# Reading a Minibinder Against a Glycosyl Transferase Domain

Target, a glycosyl transferase family 28 C-terminal domain-containing protein: MIFVTVGTDTHQFDRLIKAMDDLVKKKATKEKVVAQIGNSTYEPKNFEYFRFKPYEEVEELTKKSNFVISHAGAGSIMLALENKKPVIVVPRLKKYDEHVNDHQIEITKELEKQGRILGVYDISELKEKINKVEKMKSKSFPKPRIPGIIENFIKSSF

Starting binder, a 66-residue minibinder: PSPAEIMRRARKNPLFRKMSKRHPEVIGMIKEILNNPPGDPKRLRDLLIEAKELIEIMGLLIWLEQ

This is the structural model for those sequences.
């Protein structure tokens, strides 16, 4: 299962939800998708979604997931990292009226530099990052030479 | 590591330093709006959102140093 979350920000994040809907429609992933769409106005057609659930239910979805796709909210990222889940981060952008500022870009870049997350800075990169994470979970994957980003993430979590 | 050591490590992070400098600037702008009626409700709301976000980012960076 892939858990997608845009958090509880008052702004929409339709750009992420639409991109995931298209990828699932095109069978770009075989994983089941469940999404928290928050205050987004676009309702996906190809996967289960909800707007708001209690923290304990969001935590359970995170634990059940193979990886998380998240906006760059500190709480969502912390929950994924605490549960040792790979996380793909798509920062909200002010220019698309997704957030009040562009701080999410800065946190995404910093955490990616530390090897803690995979950043998506152009939404067209989302498919590539999903494929990268899915390959790392296959037992048929060659042993690491896993990118140093993932190794540093694991070491930093322990 | 001790709380003091965690904080020392976090304070060395360039993003943490940027956010810790920005936070009092945002608080100052909030105070300015509140002290100069009629104010700007949209700008005030956006600054309050930013102030909360800055604390959350710094909290995450501290947590990562544990």
């Amino acid at each position: 299962m892939i858990f997608v979350t845009v958090g509880t920000d008052t702004h929409q994040f339709d750009r992420l939800i639409k991109a995931m809907d298209d990828l699932v429609k095109k069978k770009a992933t075989k994983e089941k998708v469940v999404a928290q769409i928050g205050n987004s106005t676009y309702e996906p057609k190809n996967f289960e979604y909800f707007r708001f659930k209690p923290y304990e239910e969001v935590e359970e979805l995170t634990k059940k997931s193979n990886f998380v796709i998240s906006h760059a909210g500190a709480g969502s990222i912390m929950l994924a990292l605490e549960n040792k889940k790979p996380v793909i981060v798509v920062p909200r952008l002010k220019k698309y009226d997704e957030h009040v500022n562009d701080h999410q870009i800065e946190i995404t870049k910093e955490l990616e530099k530390q090897g803690r997350i995979l950043g998506v800075y152009d939404i067209s990169e989302l498919k590539e990052k999903i494929n990268k994470v899915e390959k790392m979970k296959s037992k048929s994957f060659p042993k690491p030479r896993i990118p140093g980003i993932i190794e540093n993430f694991i070491k930093s979590s322990f | 590591p001790s709380p003091a050591e965690i904080m020392r490590r976090a304070r060395k992070n360039p993003l943490f330093r940027k956010m810790s400098k920005r936070h009092p600037e945002v608080i100052g702008m909030i105070k300015e709006i509140l002290n100069n009626p009629p104010g700007d409700p949209k700008r005030l709301r956006d600054l309050l959102i930013e102030a909360k976000e800055l604390i959350e980012i710094m909290g995450l960076l501290i947590w990562l140093e544990q």

The sequence shown may be only one domain of the target. Everything said here about structure or binding is computed; none of it has been measured.

The site combines two target helices with nearby loops. One helix offers Ala74, Ile77, Met78, Leu81 and Glu82. The other runs from His103 through Glu106, Ile107 and Glu110 to Gln114. Loop residues Thr10, His99, Val100, Asn101 and Arg116 complete the surface, so greasy patches sit beside polar and charged ones.

In the starting model, the binder's third helix does most of the work. Its Asp46 and Ile49 lie against target Val100, Glu50 and Leu54 against His103, and Glu53 among His99, Asn101 and His103. Further along, Ile57 meets Ile107, Leu60 meets Ala74 and Met78, Trp63 covers Met78, Leu81 and Glu82, and Leu64 reaches Arg116. From the second helix, Leu15 touches Glu106 and Glu110, while Lys18 forms a salt bridge with Glu106. Asn13, in a loop, hydrogen-bonds to Glu110. This design is the first lead.

1. Can you tell me whether Gly28Ala plus Glu53Gln improves or worsens binding to the target? Worsens it, by a large predicted margin, so the starting design remains the current lead. Gly28, on the second helix, has no steady target contact. Glu53, on the third, hydrogen-bonds to target His99, Asn101 and His103 and packs against both histidines. With both mutations, the model no longer places the binder with confidence. Losing Glu53's negative charge beside the histidines may matter, but the pair doesn't separate the two effects.

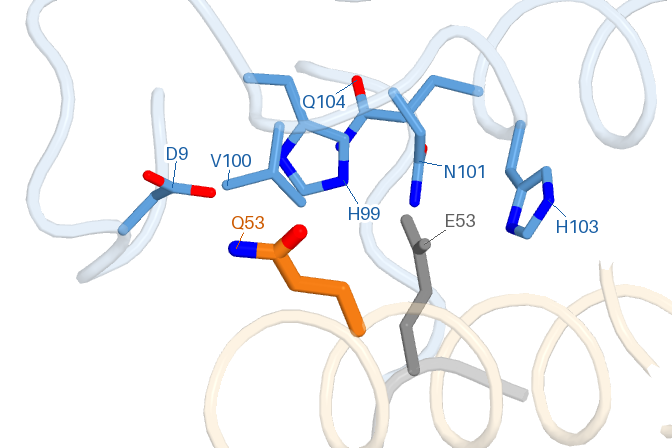
Glu53Gln on the earlier pose, with the old side chain gray, the new one orange, and target Asp9, His99, Val100, Asn101, His103 and Gln104 blue. Each close-up shows one of several predicted models, with close polar atoms joined by dashes; the text goes by what most predictions agree on, which may be fewer bonds.

2. Any binding benefit from Arg11Glu, Glu32Asp and Pro41Lys together? None. The trio is a predicted liability, and a large one; the lead is unchanged. These residues sit on the first, second and third helices, and none steadily touches the target. Even so, the variant has no reliable predicted pose. Direct contacts can't explain that, and the blame can't be divided among the three.

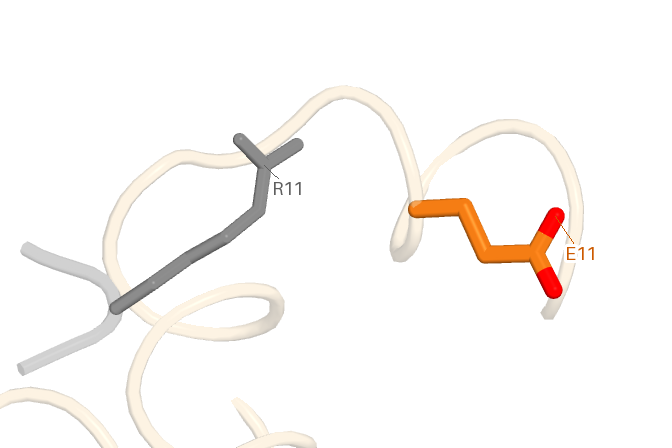
Arg11Glu on the earlier pose, with no target residue close enough to be drawn.

3. I'm deciding whether to order the Glu53Leu, Glu56Arg, Leu60Tyr variant of this binder. Does it bind the target better or worse than the current lead? Much worse, by prediction, and the lead stays put. Glu53 loses its polar group beside His99, Asn101 and His103, where leucine can't hydrogen-bond through its side chain. Glu56 only grazes target Ala74. Leu60 packs on Ala74 and Met78, and tyrosine brings more bulk and a hydroxyl there. The modelled pose becomes uncertain, with no way to say which mutation costs most.

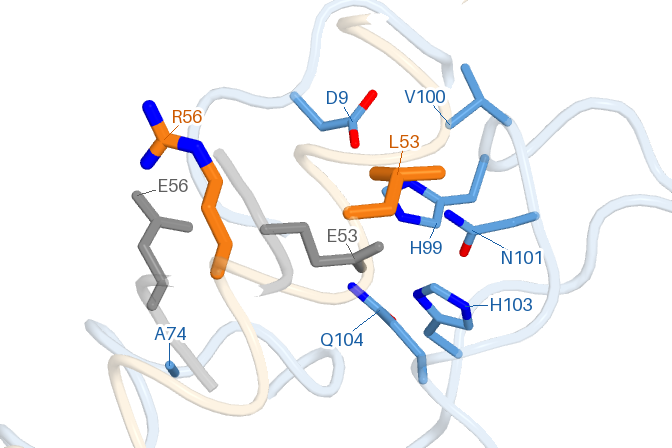
Glu53Leu and Glu56Arg on the earlier pose, with target Asp9, Ala74, His99, Val100, Asn101, His103 and Gln104.

4. Would you keep the Leu61Ile, Trp63Arg variant or drop it? Drop it; predicted binding suffers badly, and the current lead is still the starting design. Leu61 has no steady target contact, whereas Trp63 spreads over Met78, Leu81 and Glu82. Arginine might suit the glutamate, but it gives up a large aromatic surface facing two greasy residues. That is a plausible reason for the lost confidence in the pose, though Leu61Ile may contribute.

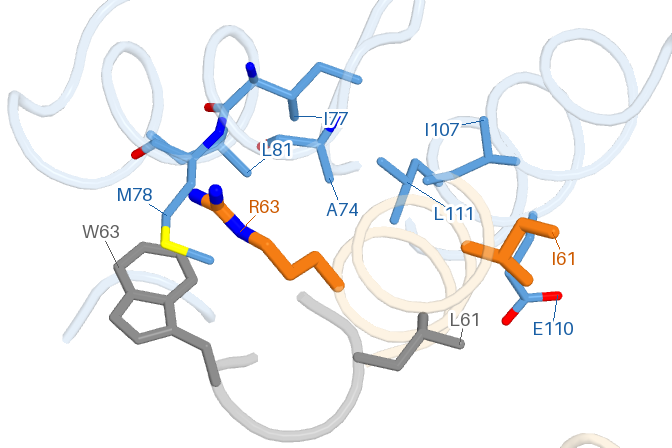
Trp63Arg and Leu61Ile on the earlier pose, with target Ala74, Ile77, Met78, Leu81, Ile107, Glu110 and Leu111.

5. Can you tell me whether Leu15Met with Trp63Met improves or worsens binding to the target? Worsens it, and the predicted drop is large; the lead doesn't change. Leu15 rests against Glu106 and Glu110 from the second helix, and Trp63 against Met78, Leu81 and Glu82. Methionine is greasy in both places, but at position 63 it is smaller than tryptophan and not aromatic. That loss may help explain why the model can't settle the complex, though both contact positions changed.

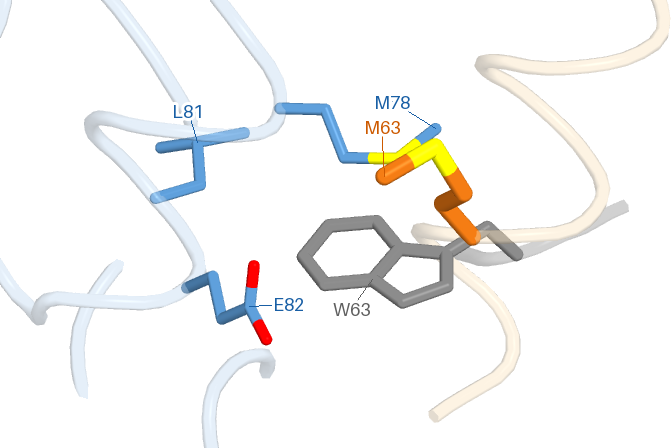
Trp63Met on the earlier pose, with target Met78, Leu81 and Glu82.

6. Any binding benefit from Asp46Trp, Ile49Val and Glu50Asn? No, the combination is predicted to be a serious liability, and the lead holds. Asp46 and Ile49 both pack on target Val100, while Glu50 packs on His103. The mutations add a bulky aromatic, trim a greasy side chain and remove a negative charge, all in one stretch of the third helix. Such a broad disturbance could account for the unreliable pose, but no single change can be singled out.

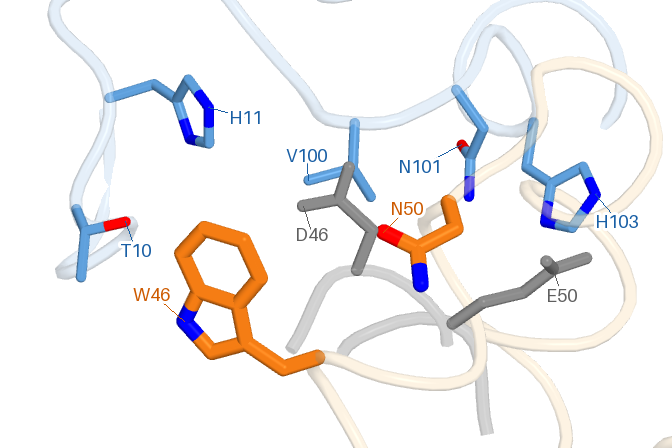
Asp46Trp and Glu50Asn on the earlier pose, with target Thr10, His11, Val100, Asn101 and His103.

7. I'm deciding whether to order the Leu54Lys, Trp63Leu variant. Does it bind better or worse than the current lead? Worse, with a large predicted drop, so the lead is kept. Leu54 packs on His103, where lysine exchanges a greasy side chain for a charged one. At position 63, leucine stays greasy but covers less area than the tryptophan facing Met78, Leu81 and Glu82. Either loss could weaken the modelled interface, which no longer has a dependable pose.

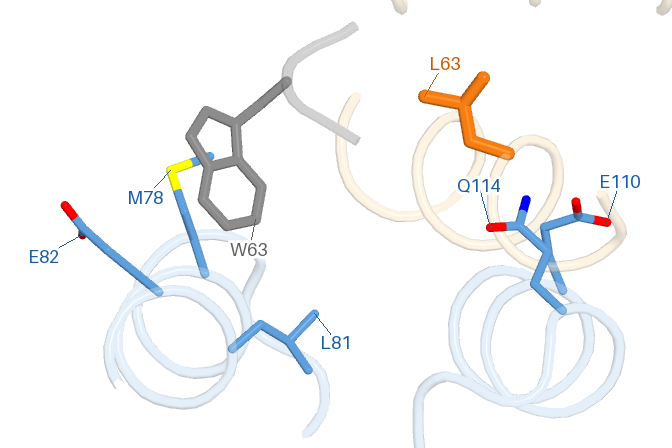
Trp63Leu on the earlier pose, with target Met78, Leu81, Glu82, Glu110 and Gln114.

8. Would you keep the Asp46Leu, Leu60Gln variant or drop it? Drop it; the computed result is far worse, and the current lead survives. Asp46 lies against Val100, so leucine might look like a natural partner there. Leu60 sits on Ala74 and Met78, where glutamine puts a polar group against greasy neighbors. That mismatch is a reasonable suspect for the loss of a credible pose, but Asp46Leu is not cleared.

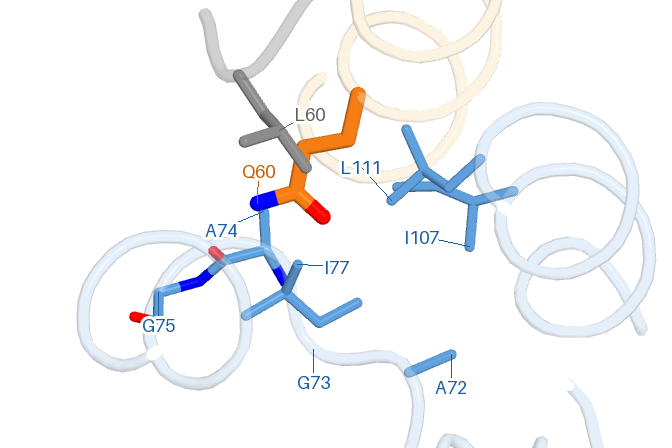
Leu60Gln on the earlier pose, with target Ala72, Gly73, Ala74, Gly75, Ile77, Ile107 and Leu111.

9. Can you tell me whether Pro41Lys, by itself, improves or worsens binding to the target? Worsens it, again by a wide predicted margin, leaving the lead as it was. Position 41 is on the third helix and has no steady target contact, yet this one mutation is enough to lose the confident pose. It could therefore account for the earlier trio's failure without help. The contacts offer no reason for its effect.

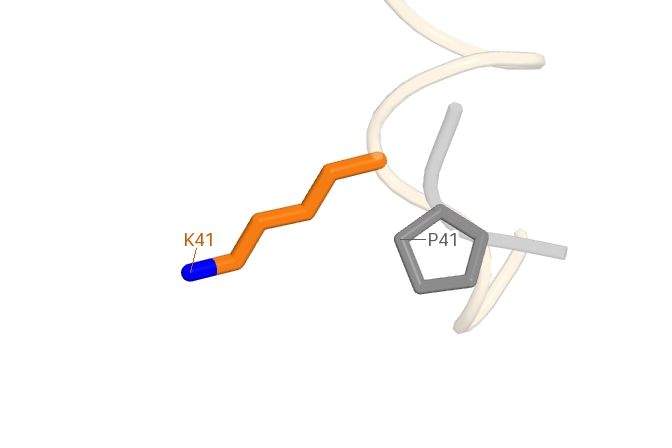
Pro41Lys, with no target residue close enough to be drawn.

10. Any binding benefit from Glu53Gln alone? None; on this lead it is a large predicted liability, and the lead remains. Glutamine is close to glutamate in size and still polar, but it is neutral. Losing the charge near His99 and His103 may be what unsettles the model, which finds no trustworthy pose. Here, at least, no second mutation shares the blame.

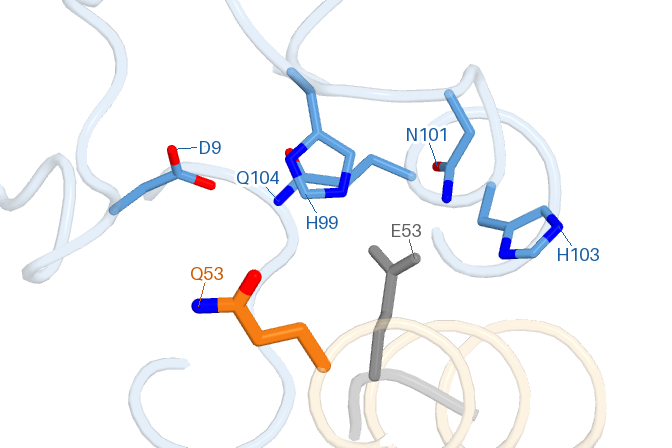
Glu53Gln on the earlier pose, with target Asp9, His99, Asn101, His103 and Gln104.

11. I'm deciding whether to order the Glu50Leu, Leu60Met variant. Does it bind better or worse than the current lead? Far worse, as predicted, and the lead stands. Glu50 packs on His103, and leucine removes its charge. Leu60Met is gentler, since methionine remains greasy against Ala74 and Met78. The lost charge is the more obvious suspect for the doubtful pose, but the pair can't prove it.

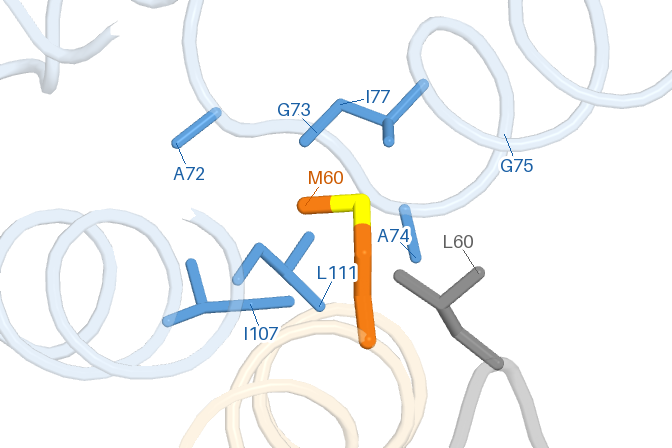
Leu60Met on the earlier pose, with target Ala72, Gly73, Ala74, Gly75, Ile77, Ile107 and Leu111.

12. Would you keep the Glu50Phe, Leu61Trp, Leu64Ile variant or drop it? Drop it; predicted binding falls sharply, with no change of lead. Glu50 gives up its charge beside His103 for an aromatic ring. Leu61, which lacks a steady target contact, becomes much bulkier. Leu64 packs on Arg116 and also hydrogen-bonds to it through its own backbone, so isoleucine changes only the side-chain part directly. The added bulk may be hard to fit, and the model gives no firm pose.

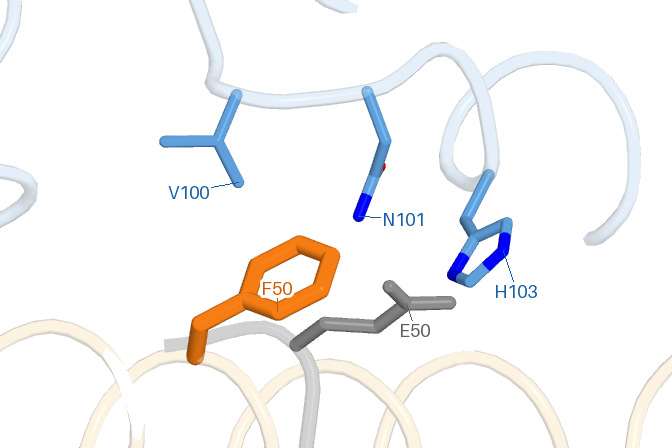
Glu50Phe on the earlier pose, with target Val100, Asn101 and His103.

13. Can you tell me whether Gly28Lys with Glu53Gln improves or worsens binding to the target? Worsens it, with another large predicted loss, and the lead is retained. Gly28 doesn't steadily touch the target, so its new positive charge has no clear partner. Glu53Gln already fails alone on this lead, which is enough to account for the uncertain pose. Whether Gly28Lys adds harm is unknown.

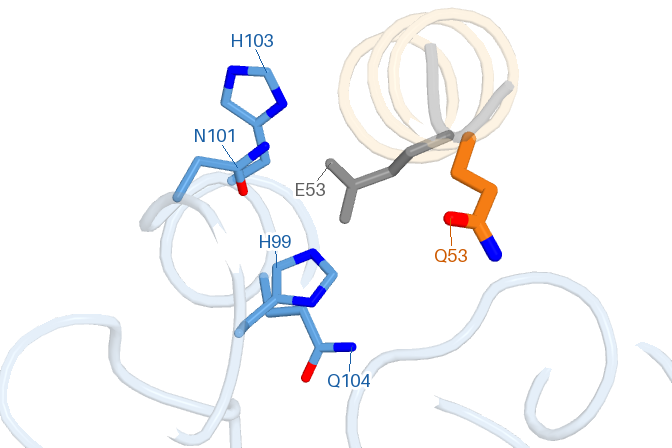
Glu53Gln on the earlier pose, with target His99, Asn101, His103 and Gln104.

14. Any binding benefit from Glu50Asp plus Leu60Phe? None; it is a marked liability by prediction, and the starting design is still the lead. Aspartate keeps the negative charge near His103 but is shorter than glutamate. Phenylalanine stays greasy opposite Ala74 and Met78 but is bulkier than leucine. Changes in side-chain size may therefore upset the modelled fit, though the pair leaves open which one matters.

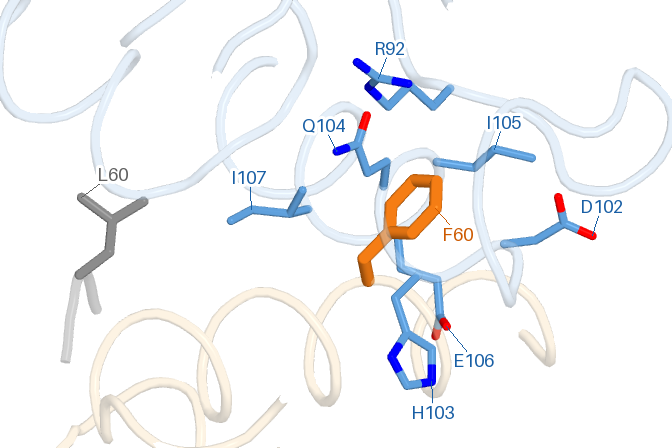
Leu60Phe on the earlier pose, with target Arg92, Asp102, His103, Gln104, Ile105, Glu106 and Ile107.

15. I'm deciding whether to order the Pro24Gly, Arg43Lys, Glu53Gln variant. Does it bind better or worse than the current lead? Better; predicted binding improves, and all three mutations carry forward in a new lead. Positions 24 and 43 have no steady target contact before or after. Gln53 still packs on His99 and His103 and keeps a hydrogen bond to Asn101, but loses those to the two histidines. Meanwhile, Leu60 and Leu61 gain packing on Ile107, and this extra greasy contact may help. Glu53Gln fails alone on the previous lead, so the benefit belongs to the combination.

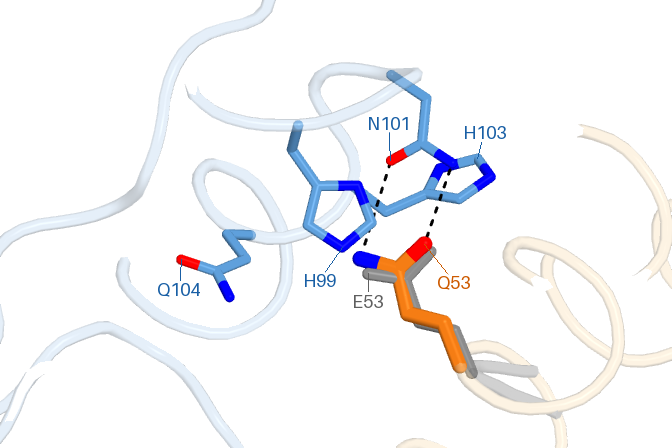
Glu53Gln with the old binder laid onto the new pose, and target His99, Asn101, His103 and Gln104.

16. Would you keep the Ile6Thr, Pro41Lys variant or drop it? Keep it; binding is predicted to improve, and both mutations join the lead. On the first helix, Ile6 packs on target Ile149 in the previous lead, and the smaller, more polar Thr6 loses that contact. Lys41 has no steady contact, just like Pro41. The listed contacts therefore don't explain the gain. Pro41Lys fails alone on the starting design, so its effect seems to depend on the surrounding sequence.

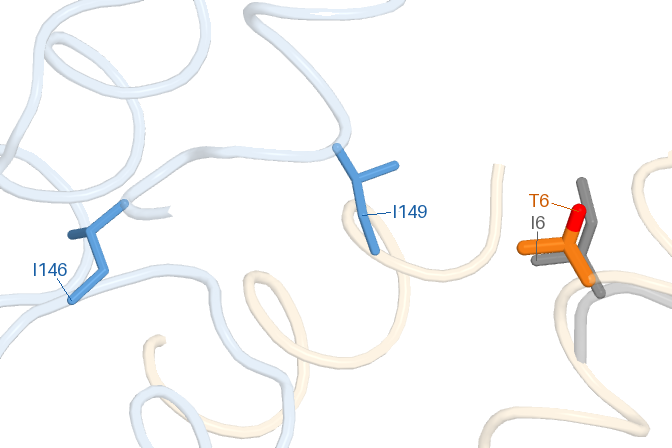
Ile6Thr, with target Ile146 and Ile149.

17. Can you tell me whether Ile62Thr improves or worsens binding to the target? Improves it, according to the prediction, and this mutation too is carried forward. Position 62, on the third helix, has no steady target contact with either side chain. Threonine is more polar than isoleucine, but nothing at the interface shows why that helps. In fact, Ile57 loses its packing on Ile107, so the gain comes despite a lost contact.

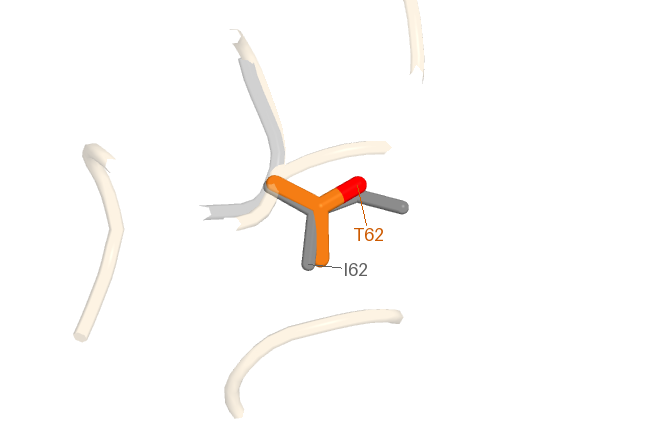
Ile62Thr, with no target residue close enough to be drawn.

The best design overall is this last one, predicted to be far better than the start. It carries Ile6Thr, Pro24Gly, Pro41Lys, Arg43Lys, Glu53Gln and Ile62Thr.

Final binder: PSPAETMRRARKNPLFRKMSKRHGEVIGMIKEILNNPPGDKKKLRDLLIEAKQLIEIMGLLTWLEQ

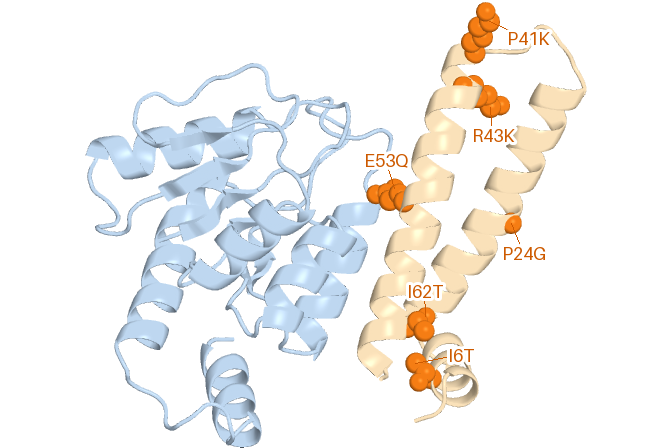
The whole final complex, with the target pale blue, the binder pale orange, and side chains that differ from the start shown as orange spheres.

So what does this target want from a binder? The predictions favor a third helix that is greasy where the target is greasy and polar where it is polar. Trp63 covers Met78, Leu81 and Glu82; arginine, methionine and leucine all appear in failed variants, so a large aromatic looks safest. Leu60 meets Ala74, Met78 and Ile107, with Leu61 also on Ile107. Tyrosine, glutamine, methionine and phenylalanine at position 60 all fail in combinations, which favors keeping leucine without proving it essential.

Near the histidines, the predictions favor Glu50, which hydrogen-bonds to His103 in the final model, and a polar residue at position 53. Glutamine works there only alongside other changes, while leucine appears only in a failed combination. Leu54 on His103, and Asp46 and Ile49 on Val100, are also best left alone for now. On the second helix, Leu15 packs on Glu106, Ile107 and Glu110, and Lys18 supplies a positive charge for Glu106.

What should you avoid? The evidence leans against shrinking Trp63, placing polar groups at Leu60 or removing the charge at Glu50, but every one of those tests included another mutation. Be equally wary of judging a mutation from one background: Glu53Gln and Pro41Lys each fail alone, then appear in improved designs. Positions away from the interface can matter to the prediction too, even when the contacts don't say why.